# Reading an antibody interface with YoeB

The target is the putative mRNA interferase YoeB from Ferruginivarius sediminum.

Target sequence: MRRVEFSSVARRQLARVAKKRPELLSAVFESVADLRLDPFGGLNKPEPLRGSYQGYWSIRLNKKDRLVYTVADDSILVYSVEGHYNDH

Starting antibody Fv, numbered sequentially along each chain: VH: EVQLVESGGGLVQPGGSLRLSCAASGFTFSSLSFHWVRQAPGKGLEWVAYINSYSDDISYADSVKGRFTISADTSKNTAYLQMNSLRAEDTAVYYCARRVVKFDMEVVYVDLEETYYWGQGTLVTVSS VL: DIQMTQSPSSLSASVGDRVTITCRASQSIRSWLAWYQQKPGKAPKLLIYSASSLQSGVPSRFSGSRSGTDFTLTISSLQPEDFATYYCQQEYSGARTFGQGTKVEIK

Backbone model:
């Protein structure tokens, strides 16, 4: 089971999310619980990103928000928990 | 203490309808995913329906598609199963289940604790 | 839907026996498999999640393993409280299908 760490970007987002978007906060941690078990496949449908986001992965939290992360051997770094990366 | 309580079961004629509820209590925060599992008398477990209320992901077993509708009201910590066009084969104890994730952000790495809860079930009997 | 084929359907065993129960998935589910114990008149109880992770409060005589799409629950030394029915469940898809169950009875 991998350890999970948040980037400084993600931690700032979580500070806002905790105050203004409590359901998103729950979605983040339920998703992180799944990702630490398996960051590459499952119900969250993790997807590897391409192009300028090469080396990142994402899962959909809802229509608007994605969780973006990288995977190391023993850890996961969550880069972003709010918003949608622009891949178009 | 965290508890799940199913309600709304009973005796109904074929073709009838029932609405089951699964109310959660004792939580410090909302769970986003719920599922219903049923067990016919003397038989094994059968998954029925799943919802994630934040992502709007919904799935049904083939045996209930088009007849059953799962929903959730996160403000009430309650999931529902609307059962229409009931058949004798729908006779079962219906359980709800959900995962609860607790977390602590004050360490270098996120500390998570997850627990799975099941209700005690509500009996639905479909008989003439 | 993903089919879970569980075997045996029943077995008889004595206290102290090693018991092995298997599940096979009809397609890859990675490690998204749970094992449940159910006693008559009770809701199922989670034993193992993610194929091999022991749920909190579950005795260490229970263990799970995976080889491809084959999954195994092992009880290393059967105790009187372990006589129950056991189910596997895949959690890989939203359609979280169960195996047929294995009843473990006193010999």
């Amino acid at each position: 089971m991998r350890r999970v760490e948040f980037s400084s970007v993600a931690r700032r987002q979580l500070a806002r999310v905790a105050k203004k978007r409590p359901e998103l906060l729950s979605a983040v941690f339920e998703s992180v619980a799944d990702l630490r078990l398996d960051p590459f496949g499952g119900l969250n449908k993790p997807e590897p990103l391409r192009g300028s986001y090469q080396g990142y992965w994402s899962i959909r939290l809802n229509k608007k928000d994605r969780l973006v992360y990288t995977v190391a051997d023993d850890s996961i770094l969550v880069y972003s928990v709010e918003g949608h990366y622009n891949d178009h | 203490e965290v508890q799940l309580v199913e309600s709304g079961g009973g005796l109904v004629q074929p073709g009838g309808s029932l609405r089951l509820s699964c109310a959660a209590s004792g939580f410090t925060f909302s769970s986003l995913s719920f599922h219903w599992v049923r067990q016919a008398p003397g038989k094994g477990l059968e998954w029925v329906a799943y919802i994630n209320s934040y992502s709007d992901d919904i799935s049904y077993a083939d045996s209930v598609k088009g007849r059953f509708t799962i929903s959730a009201d996160t403000s009430k910590n309650t999931a529902y199963l609307q059962m229409n066009s009931l058949r004798a084969e729908d006779t079962a104890v219906y359980y709800c289940a959900r995962r609860v994730v607790k977390f602590d952000m004050e360490v270098v790495y996120v500390d998570l604790e997850e627990t799975y809860y099941w209700g005690q079930g509500t009996l639905v009997t479909v008989s003439s | 839907d993903i089919q879970m084929t569980q075997s045996p359907s029943s077995l008889s065993a004595s206290v102290g026996d090693r018991v092995t129960i298997t599940c096979r998935a009809s397609q890859s589910i990675r490690s998204w498999l749970a094992w449940y114990q159910q006693k008559p008149g009770k809701a199922p109880k989670l034993l193992i999640y993610s194929a091999s992770s022991l749920q909190s409060g579950v005795p260490s005589r229970f263990s799970g393993s995976r080889s491809g799409t084959d999954f195994t629950l092992t009880i290393s030394s059967l105790q009187p409280e372990d006589f129950a029915t056991y189910y596997c469940q895949q959690e890989y898809s939203g359609a979280r299908t169960f195996g047929q169950g294995t009843k473990v009875e006193i010999k």

Every structure and outcome here is a computer prediction, with nothing measured in a lab.

## The heavy-chain loops and their light-chain neighbours

What happens with heavy Y50->W / heavy R99->K?

Prediction: The candidate scores below the starting design. Heavy W50 gives up the tyrosine's contact with target L43. Heavy K99 keeps the salt bridge to target D34, but not arginine's hydrogen bond to the target E30 backbone. Either substitution could be responsible.

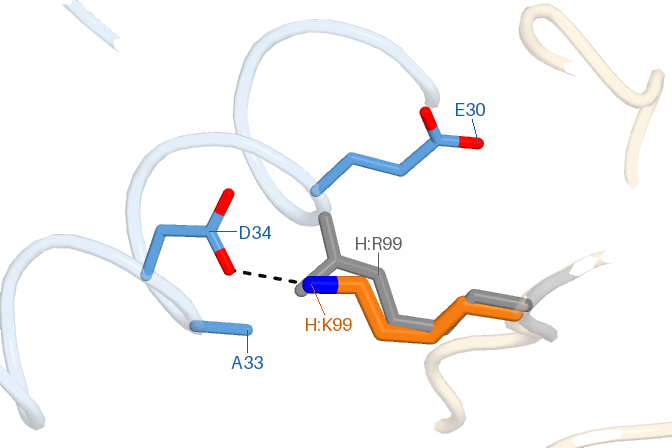
Heavy R99->K beside target E30, A33 and D34, with the old side chain gray, the new one orange and the target blue. Each close-up shows one of several predicted models, with close polar atoms joined by dashes; a bond that most other predictions lack is treated as absent in the text.

How does heavy Y54->F / heavy M105->I fare?

Prediction: The modelled interaction gets stronger, and this becomes the parent sequence. Lacking a hydroxyl, heavy F54 loses a hydrogen bond to target N62 but still nestles against target E23, L24, A27, L61 and N62. Heavy I105 keeps target F29 while releasing F6 and L14. With contacts mostly lost, the gain is unexplained.

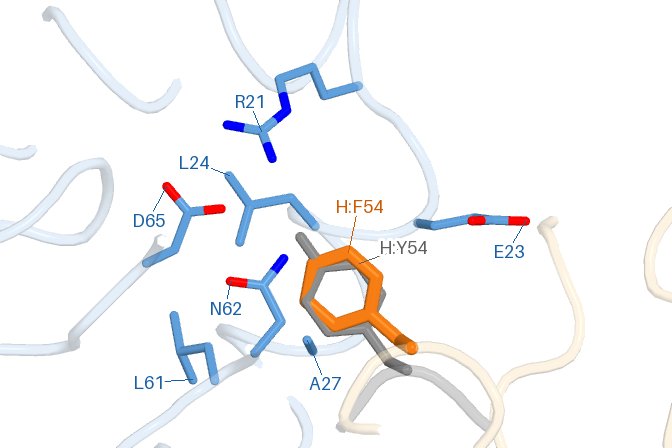
Heavy Y54->F among target E23, L24, A27, L61 and N62.

What follows from heavy F103->I / heavy V110->T, both in CDR-H3?

Prediction: Predicted affinity decreases. Heavy I103 trades target L25 for F6 and V32. Heavy V110 lies against target V4, F6 and F29 and forms a backbone hydrogen bond with V4, whereas threonine only grazes V4. Its hydroxyl may suit this greasy patch poorly, though the effects are not separated.

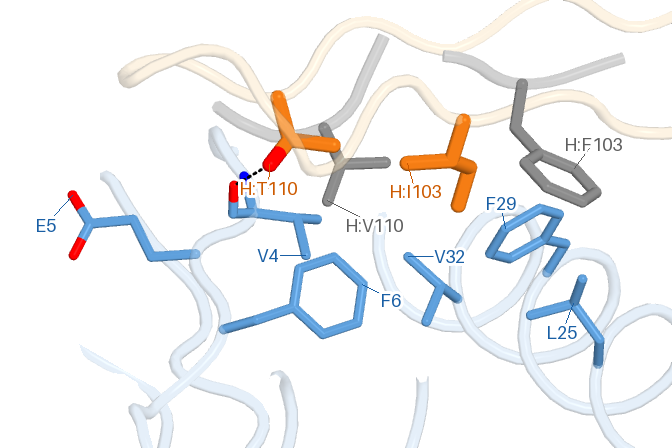
Heavy F103->I / heavy V110->T near target V4, F6, L25, F29 and V32.

What about heavy F54->R / light S50->L?

Prediction: A large predicted loss. The candidate cannot be placed reliably on the target, so its contacts are unknown. In the parent sequence, light S50 meets target L37, and heavy F54 occupies a partly hydrophobic site that may not accommodate a charged arginine.

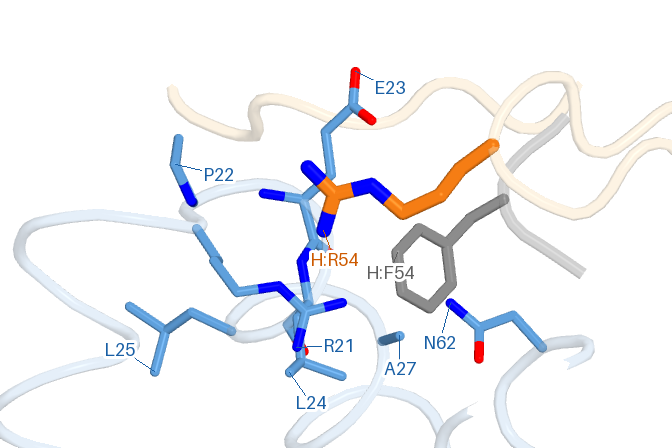
Heavy F54->R laid onto the parent sequence's pose, near target E23, L24, A27 and N62.

Where does heavy R99->P / heavy Y109->E land?

Prediction: It scores below the parent sequence. Proline removes the salt bridge to target D34, and glutamate abandons the tyrosine's place against target R3 and E5. Neighbouring heavy V110 also loses its backbone bond to target V4, suggesting a looser hold on that strand.

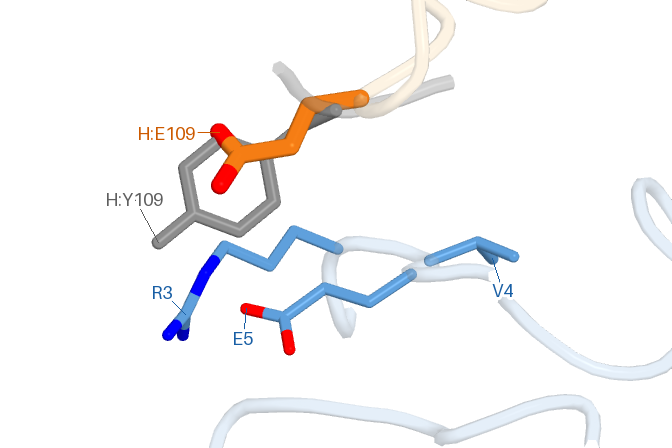
Heavy Y109->E beside target R3, V4 and E5.

What do heavy L112->W / light R30->Q do together?

Prediction: The modelled interaction gets much weaker. Heavy W112 reaches target V4 instead of F29, and heavy V110 loses its backbone bond, perhaps because the bulky ring displaces the loop. Neutral light Q30 still touches target D38 but cannot replace the salt bridge.

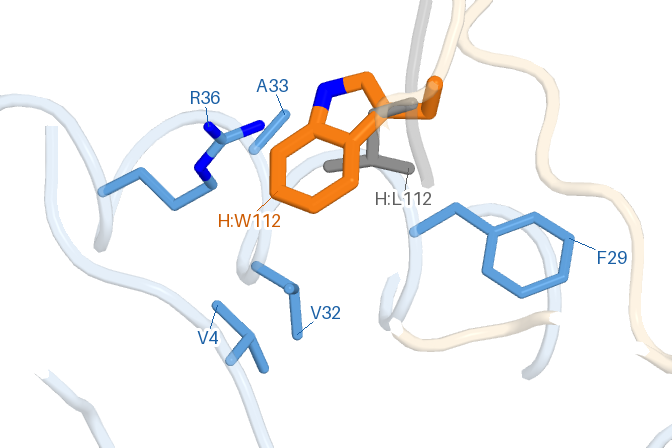
Heavy L112->W among target V4, F29, V32, A33 and R36.

How does heavy V110->P / light E91->L compare?

Prediction: The predicted effect is negative. Proline has no backbone NH to donate, and heavy P110 loses the bond to target V4, retaining only its contact with target F6. Light position 91 merely brushes target L43 either way, although that does not rule out a contribution.

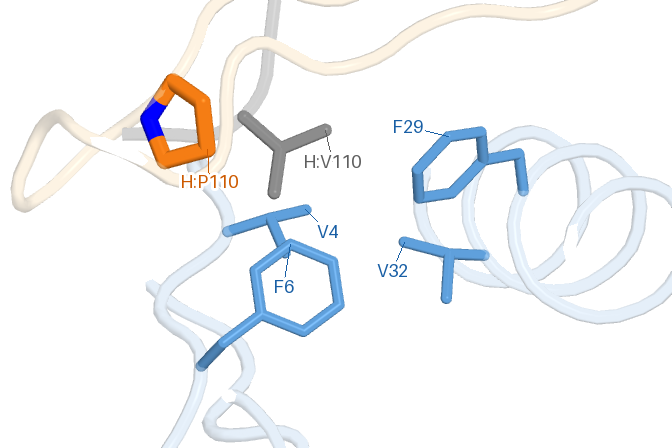
Heavy V110->P near target V4, F6, F29 and V32.

What comes of heavy Y109->G / light Y92->R?

Prediction: Predicted affinity decreases sharply. Glycine leaves no ring to cover target R3 and E5, and may make CDR-H3 more flexible. Light R92 exchanges contact with target G42 for a salt bridge to D38, so a new charge pair does not guarantee a predicted gain.

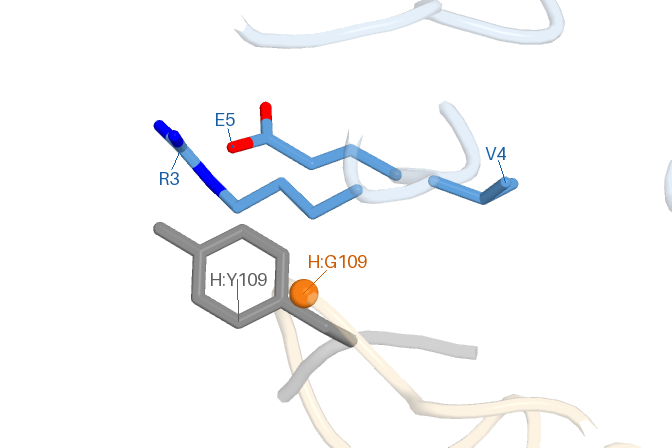
Heavy Y109->G beside target R3, V4 and E5.

And heavy F54->N / heavy Y109->F?

Prediction: The candidate scores far below the parent sequence, with no dependable model of the complex. Heavy position 109 loses only a hydroxyl, while heavy position 54 loses the ring facing target L24, A27 and L61. The latter seems the likelier cause, but is not isolated.

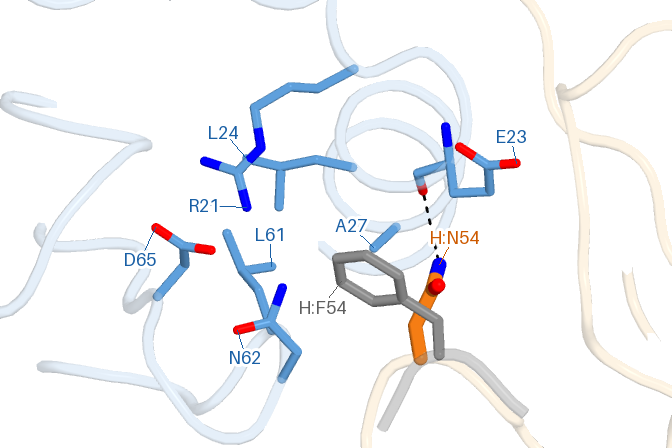
Heavy F54->N among target E23, L24, A27, L61 and N62.

## The rim and the patch around target F29

What is the effect of heavy F29->S / light G94->A?

Prediction: A predicted gain, and both substitutions join the parent sequence. Before and after, heavy position 29 only skims target S26, as light position 94 does target L43. Heavy V110 picks up target V32 while heavy L112 leaves target F29. The loops may settle differently, but the contacts offer no clear explanation.

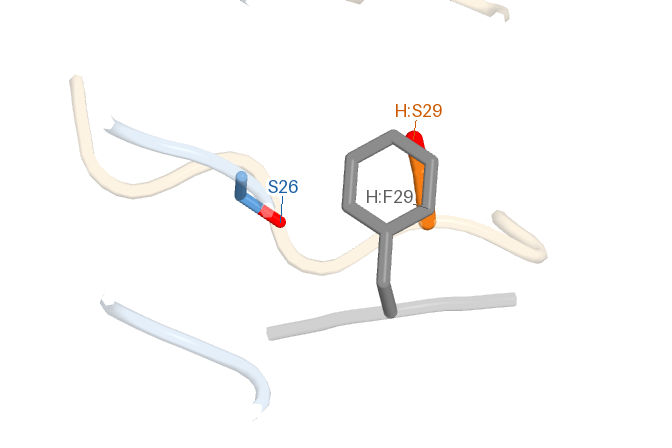
Heavy F29->S beside target S26.

How does heavy F103->Y / heavy V110->P turn out?

Prediction: It scores about level with the parent sequence, which is kept. Heavy Y103 preserves the ring's contacts with target L25 and F29. Heavy P110 again loses the backbone bond to target V4, but this time holds both target F6 and F29. That bond therefore appears dispensable in some settings.

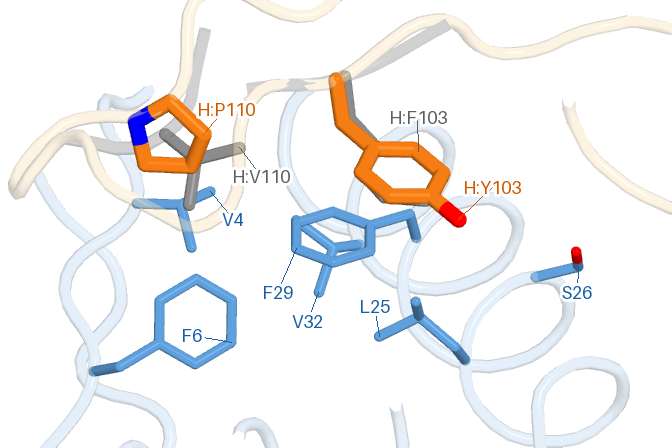
Heavy F103->Y / heavy V110->P near target V4, F6, L25 and F29.

What if the pair is heavy F103->Y / light W32->F?

Prediction: Predicted affinity increases, and both are carried forward. Heavy Y103 still rests on target L25 and F29. The smaller light F32 keeps target D34, L37 and D38, giving up G42 and a hydrogen bond to the G41 backbone. Heavy I105 gains target F6 and heavy L112 regains target F29, so closer hydrophobic packing may help. Neither substitution can take sole credit.

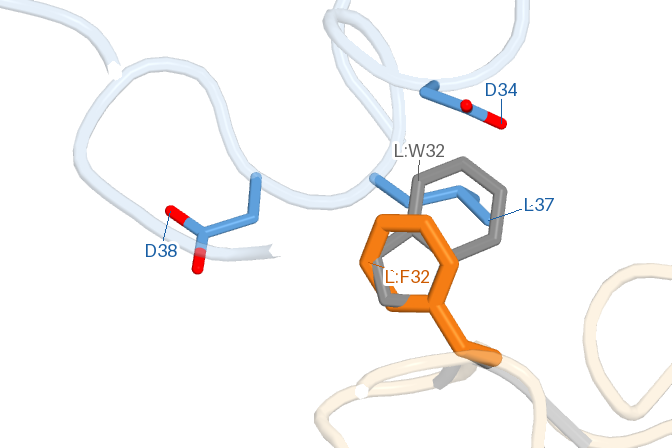
Light W32->F near target D34, L37 and D38, with the old binder laid onto the new pose.

## CDR-H2 between target helix and loop

What results from heavy F54->M / heavy D56->W?

Prediction: The modelled interaction gets weaker. Heavy M54 reaches target E23, L24 and N62 but misses A27 and L61, suggesting that a flexible chain fills this site less well than a ring. Heavy W56 finds no lasting partner, where aspartate lightly touched target R60 and K63.

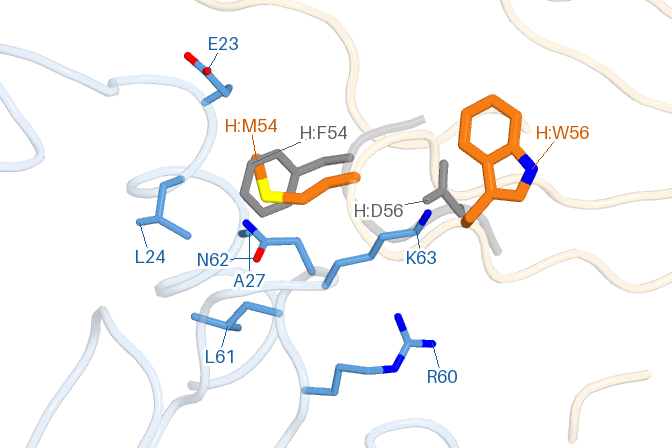
Heavy F54->M / heavy D56->W near target E23, L24, A27 and R60 through K63.

How about heavy F54->T / light R96->M?

Prediction: The predicted effect is strongly negative. Heavy T54 makes only glancing contact with the ring's former site, and light M96 loses a faint contact with target L43. Threonine is plausibly too small, which fits the predicted loss in every candidate lacking a ring at heavy position 54.

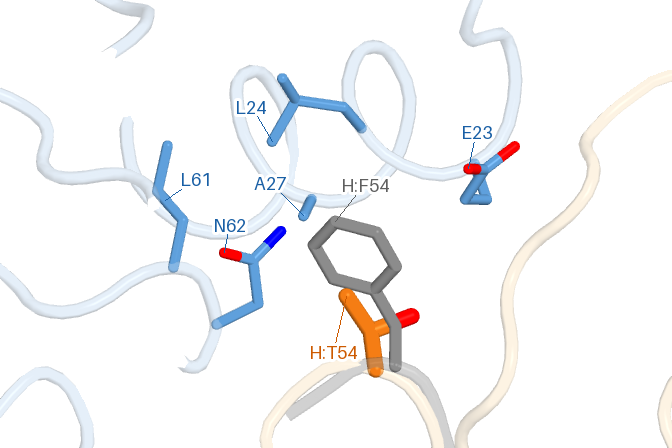
Heavy F54->T among target E23, L24, A27, L61 and N62.

## CDR-H3 near target R11

What does heavy S33->G / heavy V108->L bring?

Prediction: Predicted affinity is essentially unchanged, and the parent sequence stays. Heavy position 33 has no stable target contact in either form, and heavy position 108 remains at the fringe, near target R11. Such sparse contact may explain the tolerance.

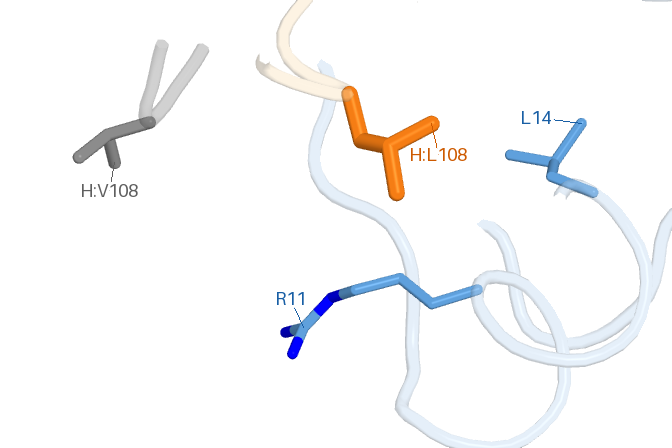
Heavy V108->L near target R11 and L14, with the old binder laid onto the new pose.

Where does heavy I105->L / heavy E114->I leave the design?

Prediction: The predicted effect is roughly neutral, and neither substitution is kept. Heavy L105 preserves contact with target F29 and a backbone hydrogen bond to target R11, but lets go of F6. Heavy I114 removes a negative charge close to target D34, yet the pair shows no net benefit.

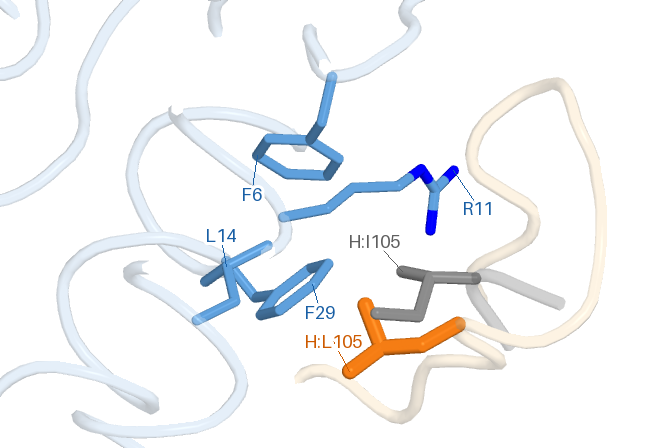
Heavy I105->L among target F6, R11, L14 and F29.

## The whole interface

The best design carries heavy F29->S / heavy Y54->F / heavy F103->Y / heavy M105->I / light W32->F / light G94->A. It scores far above the start, and its interface is predicted with confidence.

Final sequence: VH: EVQLVESGGGLVQPGGSLRLSCAASGFTSSSLSFHWVRQAPGKGLEWVAYINSFSDDISYADSVKGRFTISADTSKNTAYLQMNSLRAEDTAVYYCARRVVKYDIEVVYVDLEETYYWGQGTLVTVSS VL: DIQMTQSPSSLSASVGDRVTITCRASQSIRSFLAWYQQKPGKAPKLLIYSASSLQSGVPSRFSGSRSGTDFTLTISSLQPEDFATYYCQQEYSAARTFGQGTKVEIK

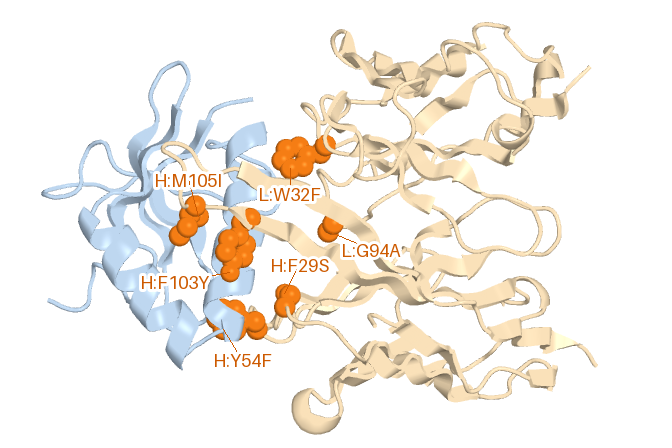
The final complex, with the target pale blue, the binder pale orange and side chains that differ from the start as orange spheres.

The predictions favor a hydrophobic CDR-H3 surface around target F29, supplied by heavy V101, Y103, I105, V110 and L112. Heavy V110 also pairs with the target backbone at V4, while heavy Y109 covers target R3 and E5. At a second site, they favor an aromatic ring at heavy position 54, bridging target E23, L24 and A27 to L61 and N62.

Along the target's acidic stretch, the favored design places heavy R99 against target D34 and light R30 against target D38. Aromatic side chains accompany them: light F32 over target L37, and light Y92 by target D38, G41 and G42.

Because substitutions come in pairs, warnings about single positions are inferences. The predictions disfavor removing the rings at heavy positions 54, 103 and 109, placing threonine at heavy 110 or tryptophan at heavy 112, and replacing either salt-bridging arginine. They lean toward modest changes that keep the character of the main contacts, together with adjustments at the rim.